The starting design was a 78-residue minibinder that lay with its third helix against a helical face of the target, a leucine-binding protein domain-containing protein.

Target sequence, possibly a single domain: MNTVQHVLDVDPSLESEMLTLIALMKQNKPAIHDIVIGCSRHEAYIHTAYQFKALWEAYGGPFSDGGQVLAVVDWNEHSKSFNKYIRRIERHNPDAFVALGSTEGFEQIMRRLHRITDIKAHRTYVMSTLASQSMINSGGMFIFEGMQGVTPFGHNFVVESGMLQVK

Starting binder: SPKSKIFLEYEKKMAEFQAKTDKYGKAGDHEKLKELKAEAIEYKKDFKKNDLDKISDEEKELANFLFFSVLISIVRSL

Predicted structure:
Amino acid sequence: MNTVQHVLDVDPSLESEMLTLIALMKQNKPAIHDIVIGCSRHEAYIHTAYQFKALWEAYGGPFSDGGQVLAVVDWNEHSKSFNKYIRRIERHNPDAFVALGSTEGFEQIMRRLHRITDIKAHRTYVMSTLASQSMINSGGMFIFEGMQGVTPFGHNFVVESGMLQVK
Amino acid sequence: SPKSKIFLEYEKKMAEFQAKTDKYGKAGDHEKLKELKAEAIEYKKDFKKNDLDKISDEEKELANFLFFSVLISIVRSL
Repeated sequence: MNTVQHVLDVDPSLESEMLTLIALMKQNKPAIHDIVIGCSRHEAYIHTAYQFKALWEAYGGPFSDGGQVLAVVDWNEHSKSFNKYIRRIERHNPDAFVALGSTEGFEQIMRRLHRITDIKAHRTYVMSTLASQSMINSGGMFIFEGMQGVTPFGHNFVVESGMLQVK
Repeated sequence: SPKSKIFLEYEKKMAEFQAKTDKYGKAGDHEKLKELKAEAIEYKKDFKKNDLDKISDEEKELANFLFFSVLISIVRSL
């Protein structure tokens, strides 16, 4: 059984945020179908990543045919090297990268994705724990430029000129 | 271009789901909201199986948007 109902014994606030992010992704042109999900290696974030996977498989893609999750990549926030995580993300050549978790590890991921891959911030979508102006400031103007996501209040944002612009 | 009769019926159903969402949300009736969520999901599934291939690509995209708007509204009311 692979139904959204069985996986989604989910807090309604979190489910609403995930559905809002999926709705944002579905507006993108060209259409997003195949994604990689990345998260901090903590039980709660990993669980949320697999809940997002179930929702994307059910509702993602160009029409309710569902999207595909090529991998879920979790990283140690305190890793000395993030290169293996970058390879795991990049090798799937996803249409978009979706991330959730803590800012420290994610910043390391995004610096490396920006420097050595085609998976730039404008192909990256994030949950609200990563809607952090202080993280964006620390990454400089270009690392996060074009990144999109959902705020804790359920509004879409995009990073423009180093600022979270609520839409 | 004119909307198909099949799509117009779908659109009306989504409006009915939204109206019920507003009513149950205002009442704080979480059990009815949960039932409505399940009903909307089942309706969409049946529509995909029975009717989706009978509407235009433009209508398919709008149908997806309408369903997602309703689903988000229900979940936000819980």

The binder's Phe67, Phe68, Leu71 and Ile72 covered a hydrophobic patch around target Leu19 and Tyr59. Its Val75 and Arg76 met the target near Ser16, while its Lys60 and Asn64 reached the target loop carrying Phe63 and Ser64. Helix 2 contributed lysines along the flank. Structures and outcomes alike were computed: a prediction, not an assay, decided every verdict.

Each mutant was made from the incumbent, the best design so far, and judged against it. All swaps were in the binder.

## Mutant 1: Asn64 and Ile72

Tryptophan in place of Asn64, with methionine in place of Ile72, was predicted to be harmless, and the incumbent stayed. Tryptophan traded a hydrogen bond to target Ser64 for one to the backbone of Tyr59 and packed against Ala23, Lys26 and Ser64. Methionine spread from target Leu19 onto Ser16 and Thr20. Touching more of the target brought no net gain.

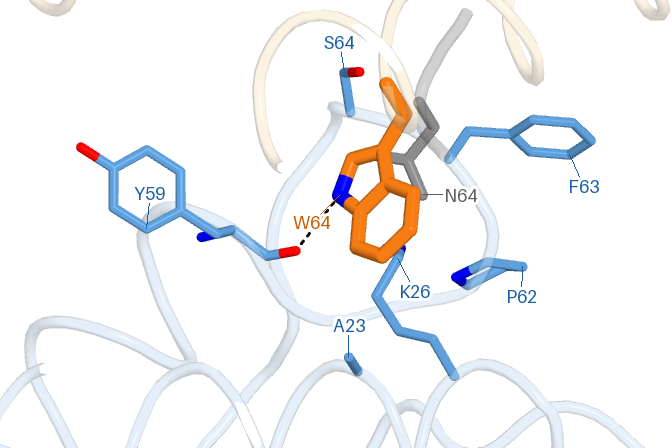
Tryptophan in place of Asn64 near target Lys26, Tyr59 and Ser64, with the old side chain gray, the new one orange and target residues blue. The close-ups each come from a single predicted structure, whose polar contacts are dashed; only those that persist from model to model count as bonds in the text.

## Mutant 2: Arg76

Glycine in place of Arg76 was predicted to be harmful. Arginine had hydrogen-bonded to target Ser16, Thr20 and the backbone of Gly154, and without it the binder could not be placed reliably. Glycine has no side chain for those bonds and tends to loosen helices, so both effects may have contributed.

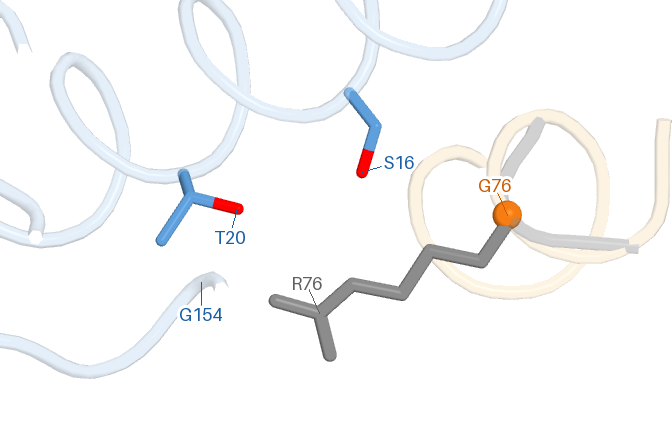
Glycine in place of Arg76, overlaid on the incumbent's pose beside target Ser16, Thr20 and Gly154.

## Mutant 3: Glu61 and Leu71

Phenylalanine in place of Glu61 and valine in place of Leu71 made a harmful pair in the prediction. No dependable arrangement emerged. Glu61 had only grazed target Lys29 and Phe63, whereas Leu71 had rested on target Leu19 and Tyr59. The shorter valine might have underfilled that patch, but neither swap was tested alone.

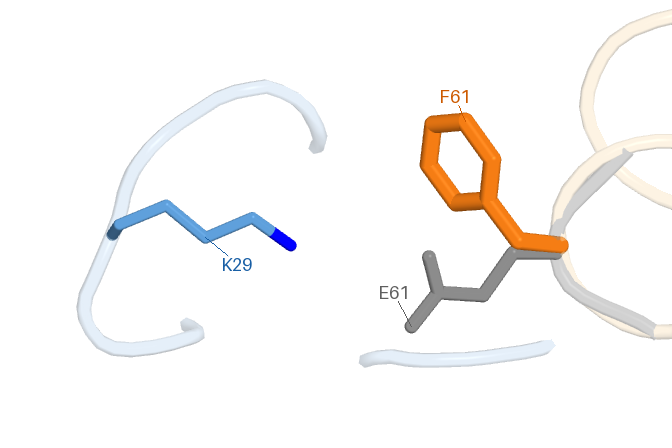
Phenylalanine in place of Glu61, overlaid on the incumbent's pose near target Lys29.

## Mutant 4: Lys37 and Phe68

With threonine in place of Lys37 and tyrosine in place of Phe68, the computed effect was harmful, and the binder's position became uncertain. Threonine could not reproduce lysine's salt bridge to target Glu15. Tyrosine added a polar hydroxyl to a ring that had nestled among target Leu19, Ile22, Ala23 and Tyr59. Either could explain the loss.

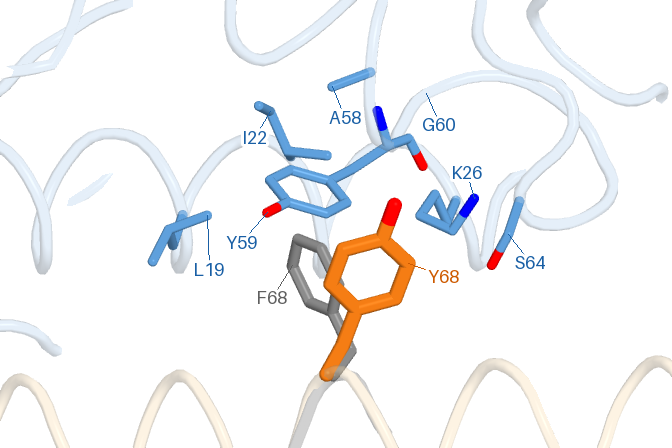
Tyrosine in place of Phe68, overlaid on the incumbent's pose among target Leu19, Ile22 and Tyr59.

## Mutant 5: Phe65

Asparagine in place of Phe65 was predicted to be helpful, and this mutant became the incumbent. Neither side chain touched the target consistently, so the contacts did not explain the gain. Perhaps this spot on helix 3 suited a polar group better than an oily ring.

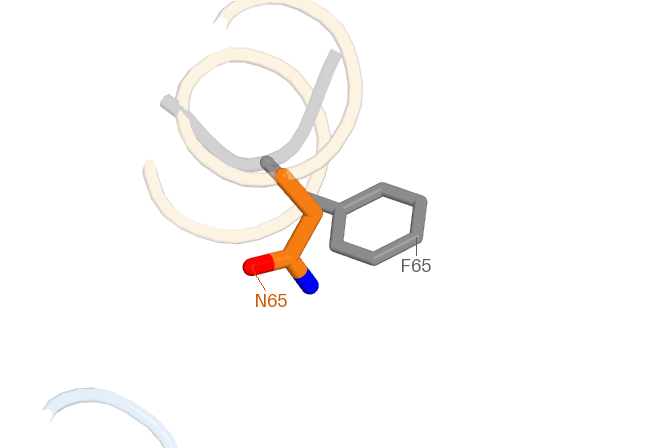
Asparagine in place of Phe65, with no target residue near enough to draw.

## Mutant 6: Lys37 and Arg76

Tyrosine in place of Lys37, alongside glutamine in place of Arg76, was predicted to be very harmful. Lys37 had engaged target Gln5 and Glu15, and Arg76 had bonded to target Ser16, Thr20 and Gly154. The mutant had no trustworthy placement. As in mutants 2 and 4, losing long, positively charged side chains was a plausible cause.

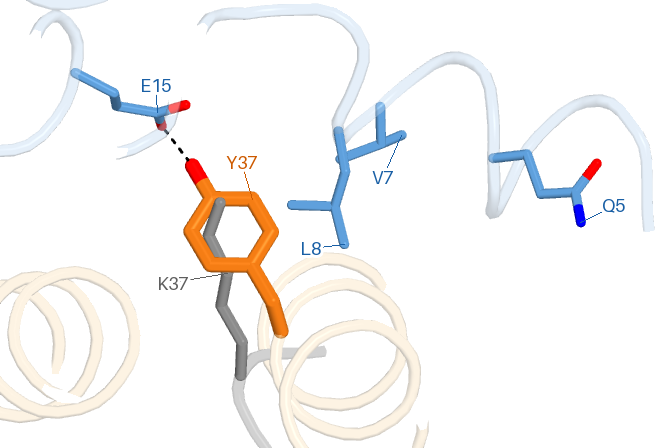
Tyrosine in place of Lys37 near target Gln5 and Glu15.

## Mutant 7: Ile41 and Asn64

Glutamate in place of Ile41 and glycine in place of Asn64 were together predicted to be helpful, and both were kept. Position 41 left target Asn2 and merely brushed Tyr59, while glycine gave up asparagine's hydrogen bond to target Ser64. Elsewhere, binder Lys48 bonded to the backbone of target Asp65, and binder Asp57 met target Phe63. Removing a side chain may have let that loop settle closer.

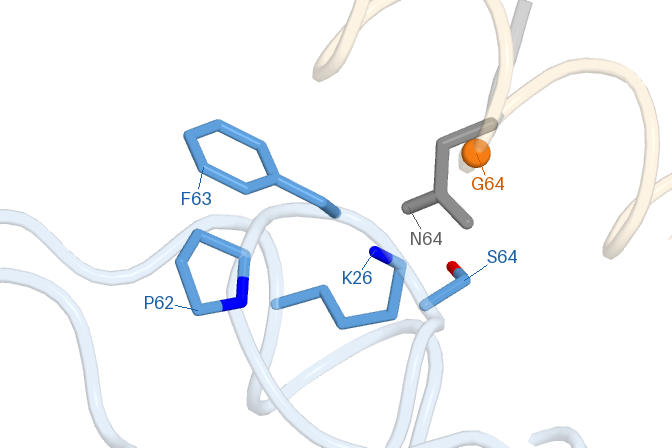
Glycine in place of Asn64 beside target Lys26, Phe63 and Ser64.

## Mutant 8: Phe67 and Val75

Methionine in place of Phe67, with arginine in place of Val75, was computed to be strongly harmful. Position 67 lost its packing on target Tyr59. Arginine abandoned valine's seat on target Pro12, Glu15 and Ser16 for a salt bridge to Glu15 and contact with Tyr59. The binder shifted, and its Lys37 lost target Glu15, so the new bridge only replaced an old one.

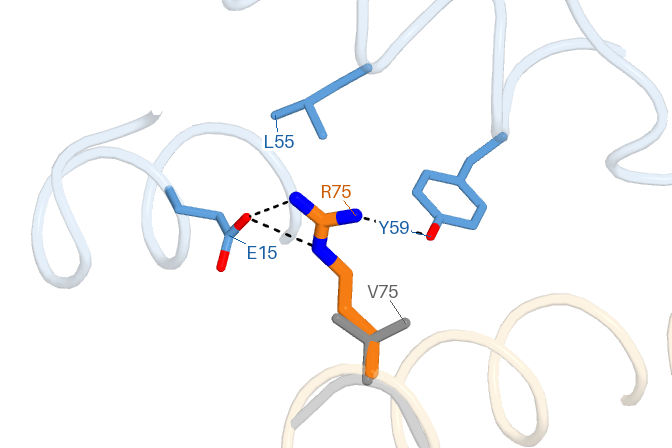
Arginine in place of Val75 near target Glu15 and Tyr59, with the old binder overlaid on the new pose.

## Mutant 9: Glu61 and Phe68

Aspartate in place of Glu61 plus tyrosine in place of Phe68 was predicted to be harmful. The shorter acid lost the salt bridge to target Lys29 and the packing on Phe63. Tyrosine kept the ring's contacts, reached target Lys26 and hydrogen-bonded to the backbone of Leu19. That bond may not have repaid the cost of taking a hydroxyl out of water, though the lost bridge could also have mattered.

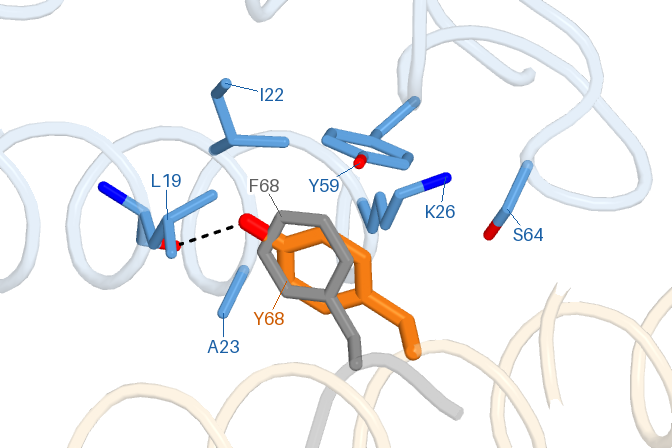
Tyrosine in place of Phe68 among target Leu19, Ile22, Ala23, Lys26 and Tyr59.

## Mutant 10: Ile72 and Val75

For valine in place of Ile72 and arginine in place of Val75, the predicted effect was harmless, leaving the incumbent unchanged. Valine still lay against target Leu19. Arginine again took target Glu15 from binder Lys37, and the binder shifted, bringing helix 2 onto target Phe63. Since arginine was tolerated here, losing Phe67 looked the likelier problem in mutant 8.

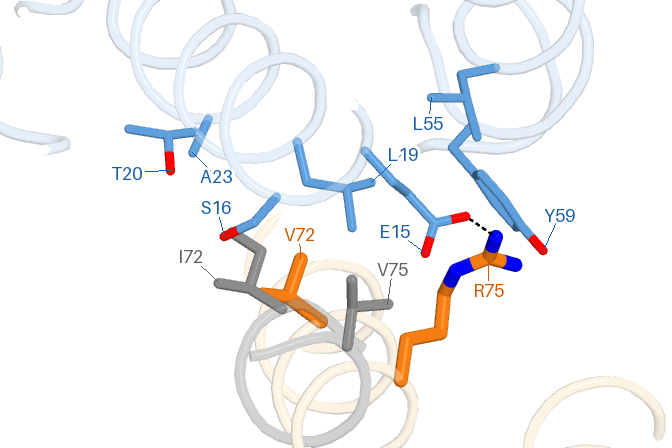
Arginine in place of Val75 and valine in place of Ile72 near target Glu15 and Leu19.

## Mutant 11: Lys60

Arginine in place of Lys60 was predicted to be harmless but was not kept. It preserved the packing on target Phe63 and added a salt bridge to Asp65. Surface charge pairs compete with water, which may explain why this one bought so little.

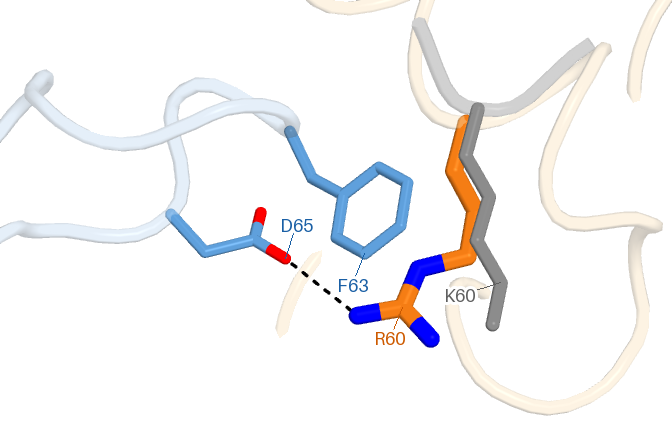
Arginine in place of Lys60 beside target Phe63 and Asp65.

## Mutant 12: Glu41 and Phe68

Isoleucine in place of Glu41, restoring the starting residue, and leucine in place of Phe68 were predicted to be very helpful, giving a new incumbent. Position 41 only skimmed target Tyr59 either way. Leucine kept target Ala23 but exchanged Leu19, Ile22 and Tyr59 for Lys26 and Ser64, and binder Asn65 gained a hydrogen bond to target Lys26. A smaller hydrophobic residue may have seated the helix better, although isoleucine could share the credit.

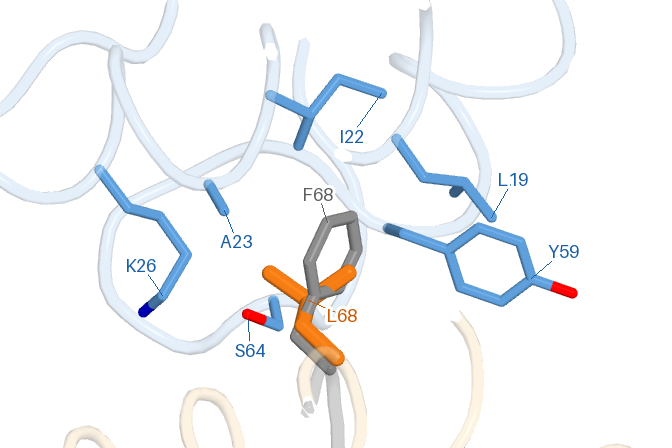
Leucine in place of Phe68 among target Leu19, Ala23, Lys26 and Ser64.

## Mutant 13: Asp57 and Val75

Methionine in place of Asp57 and tyrosine in place of Val75 were severely harmful in the prediction. Position 57 stayed on target Phe63, while tyrosine left target Pro12 and reached Leu19. Binder Lys37 lost its salt bridge, and binder Gly64 and Leu68 lost contacts with target Ser64 and Lys26, respectively. The rigid ring may have been too bulky for valine's niche, where flexible arginine could turn away.

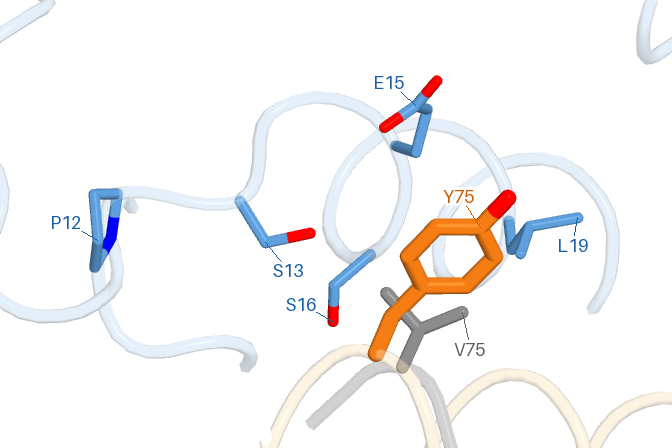
Tyrosine in place of Val75 near target Pro12, Glu15, Ser16 and Leu19.

## Mutant 14: Lys48 and Asn65

Asparagine in place of Lys48, with aspartate in place of Asn65, was predicted to be helpful, and both carried forward. Position 48 still touched target Asp65 but no longer bonded to its backbone, while binder Lys44 gained a bond to the backbone of target Phe63. The new aspartate turned a hydrogen bond with target Lys26 into a salt bridge, a plausible but unisolated source of the gain.

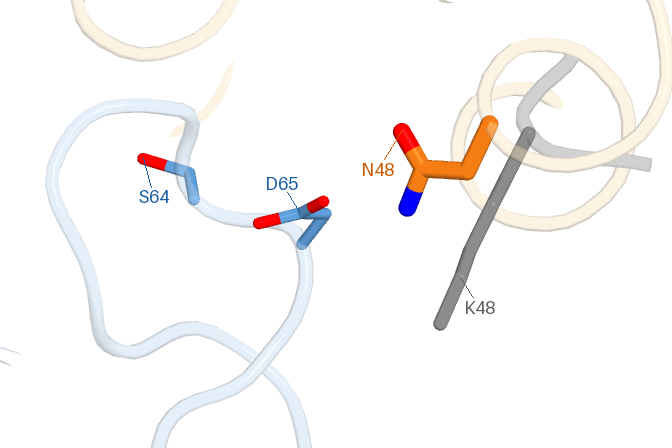
Asparagine in place of Lys48 beside target Ser64 and Asp65.

## Mutant 15: Lys44 and Glu61

Arginine in place of Lys44 and aspartate in place of Glu61 were computed to be harmless, so the incumbent stood. Arginine kept the bond to the backbone of target Phe63 but not Ser64. Aspartate paired with target Lys26 instead of Lys29, perhaps compensating for its shorter reach as it had not in mutant 9.

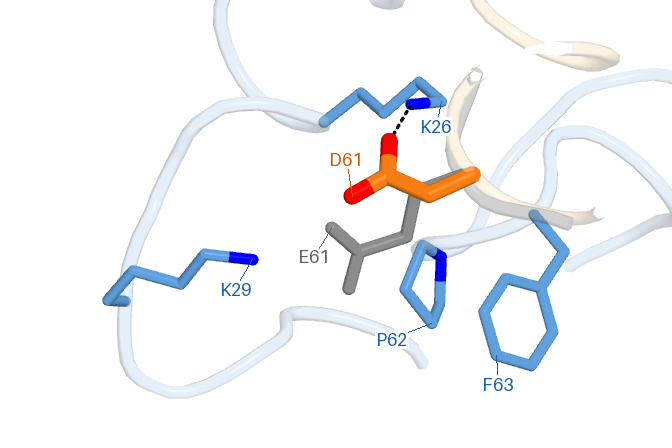
Aspartate in place of Glu61 near target Lys26, Lys29 and Phe63.

## What the target wanted

Mutant 14 was the best overall, predicted to be far better than the start. It carried asparagine in place of Lys48, glycine in place of Asn64, aspartate in place of Phe65 and leucine in place of Phe68.

Final binder: SPKSKIFLEYEKKMAEFQAKTDKYGKAGDHEKLKELKAEAIEYKKDFNKNDLDKISDEEKELAGDLFLSVLISIVRSL

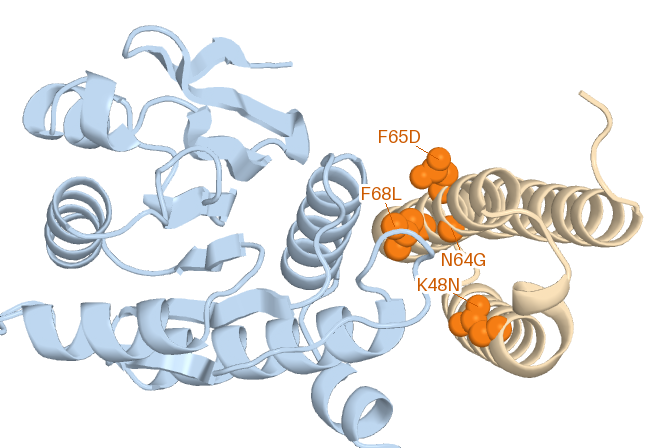
The final complex, with the target pale blue, the binder pale orange and side chains differing from the start as orange spheres.

The predictions favored a hydrophobic stripe along binder helix 3: Phe67, Leu71 and Ile72 over target Tyr59 and Leu19, leucine at 68 against target Ala23, and compact Val75 by target Pro12. Around it they favored matched polar partners, with binder Lys37, Glu61 and Asp65 facing target Glu15, Lys29 and Lys26, respectively, and binder Arg76 bonding to target Ser16 and Thr20. Beside the target's Phe63 loop, the preferred design had tiny Gly64 and a hydrogen-bonding Lys44.

The predictions argued most directly against removing Arg76. Paired swaps also cautioned against replacing Lys37 or Phe67, shortening Leu71, or putting tyrosine at 68 or 75. Suitable size and charge appeared to matter more than simply adding contacts.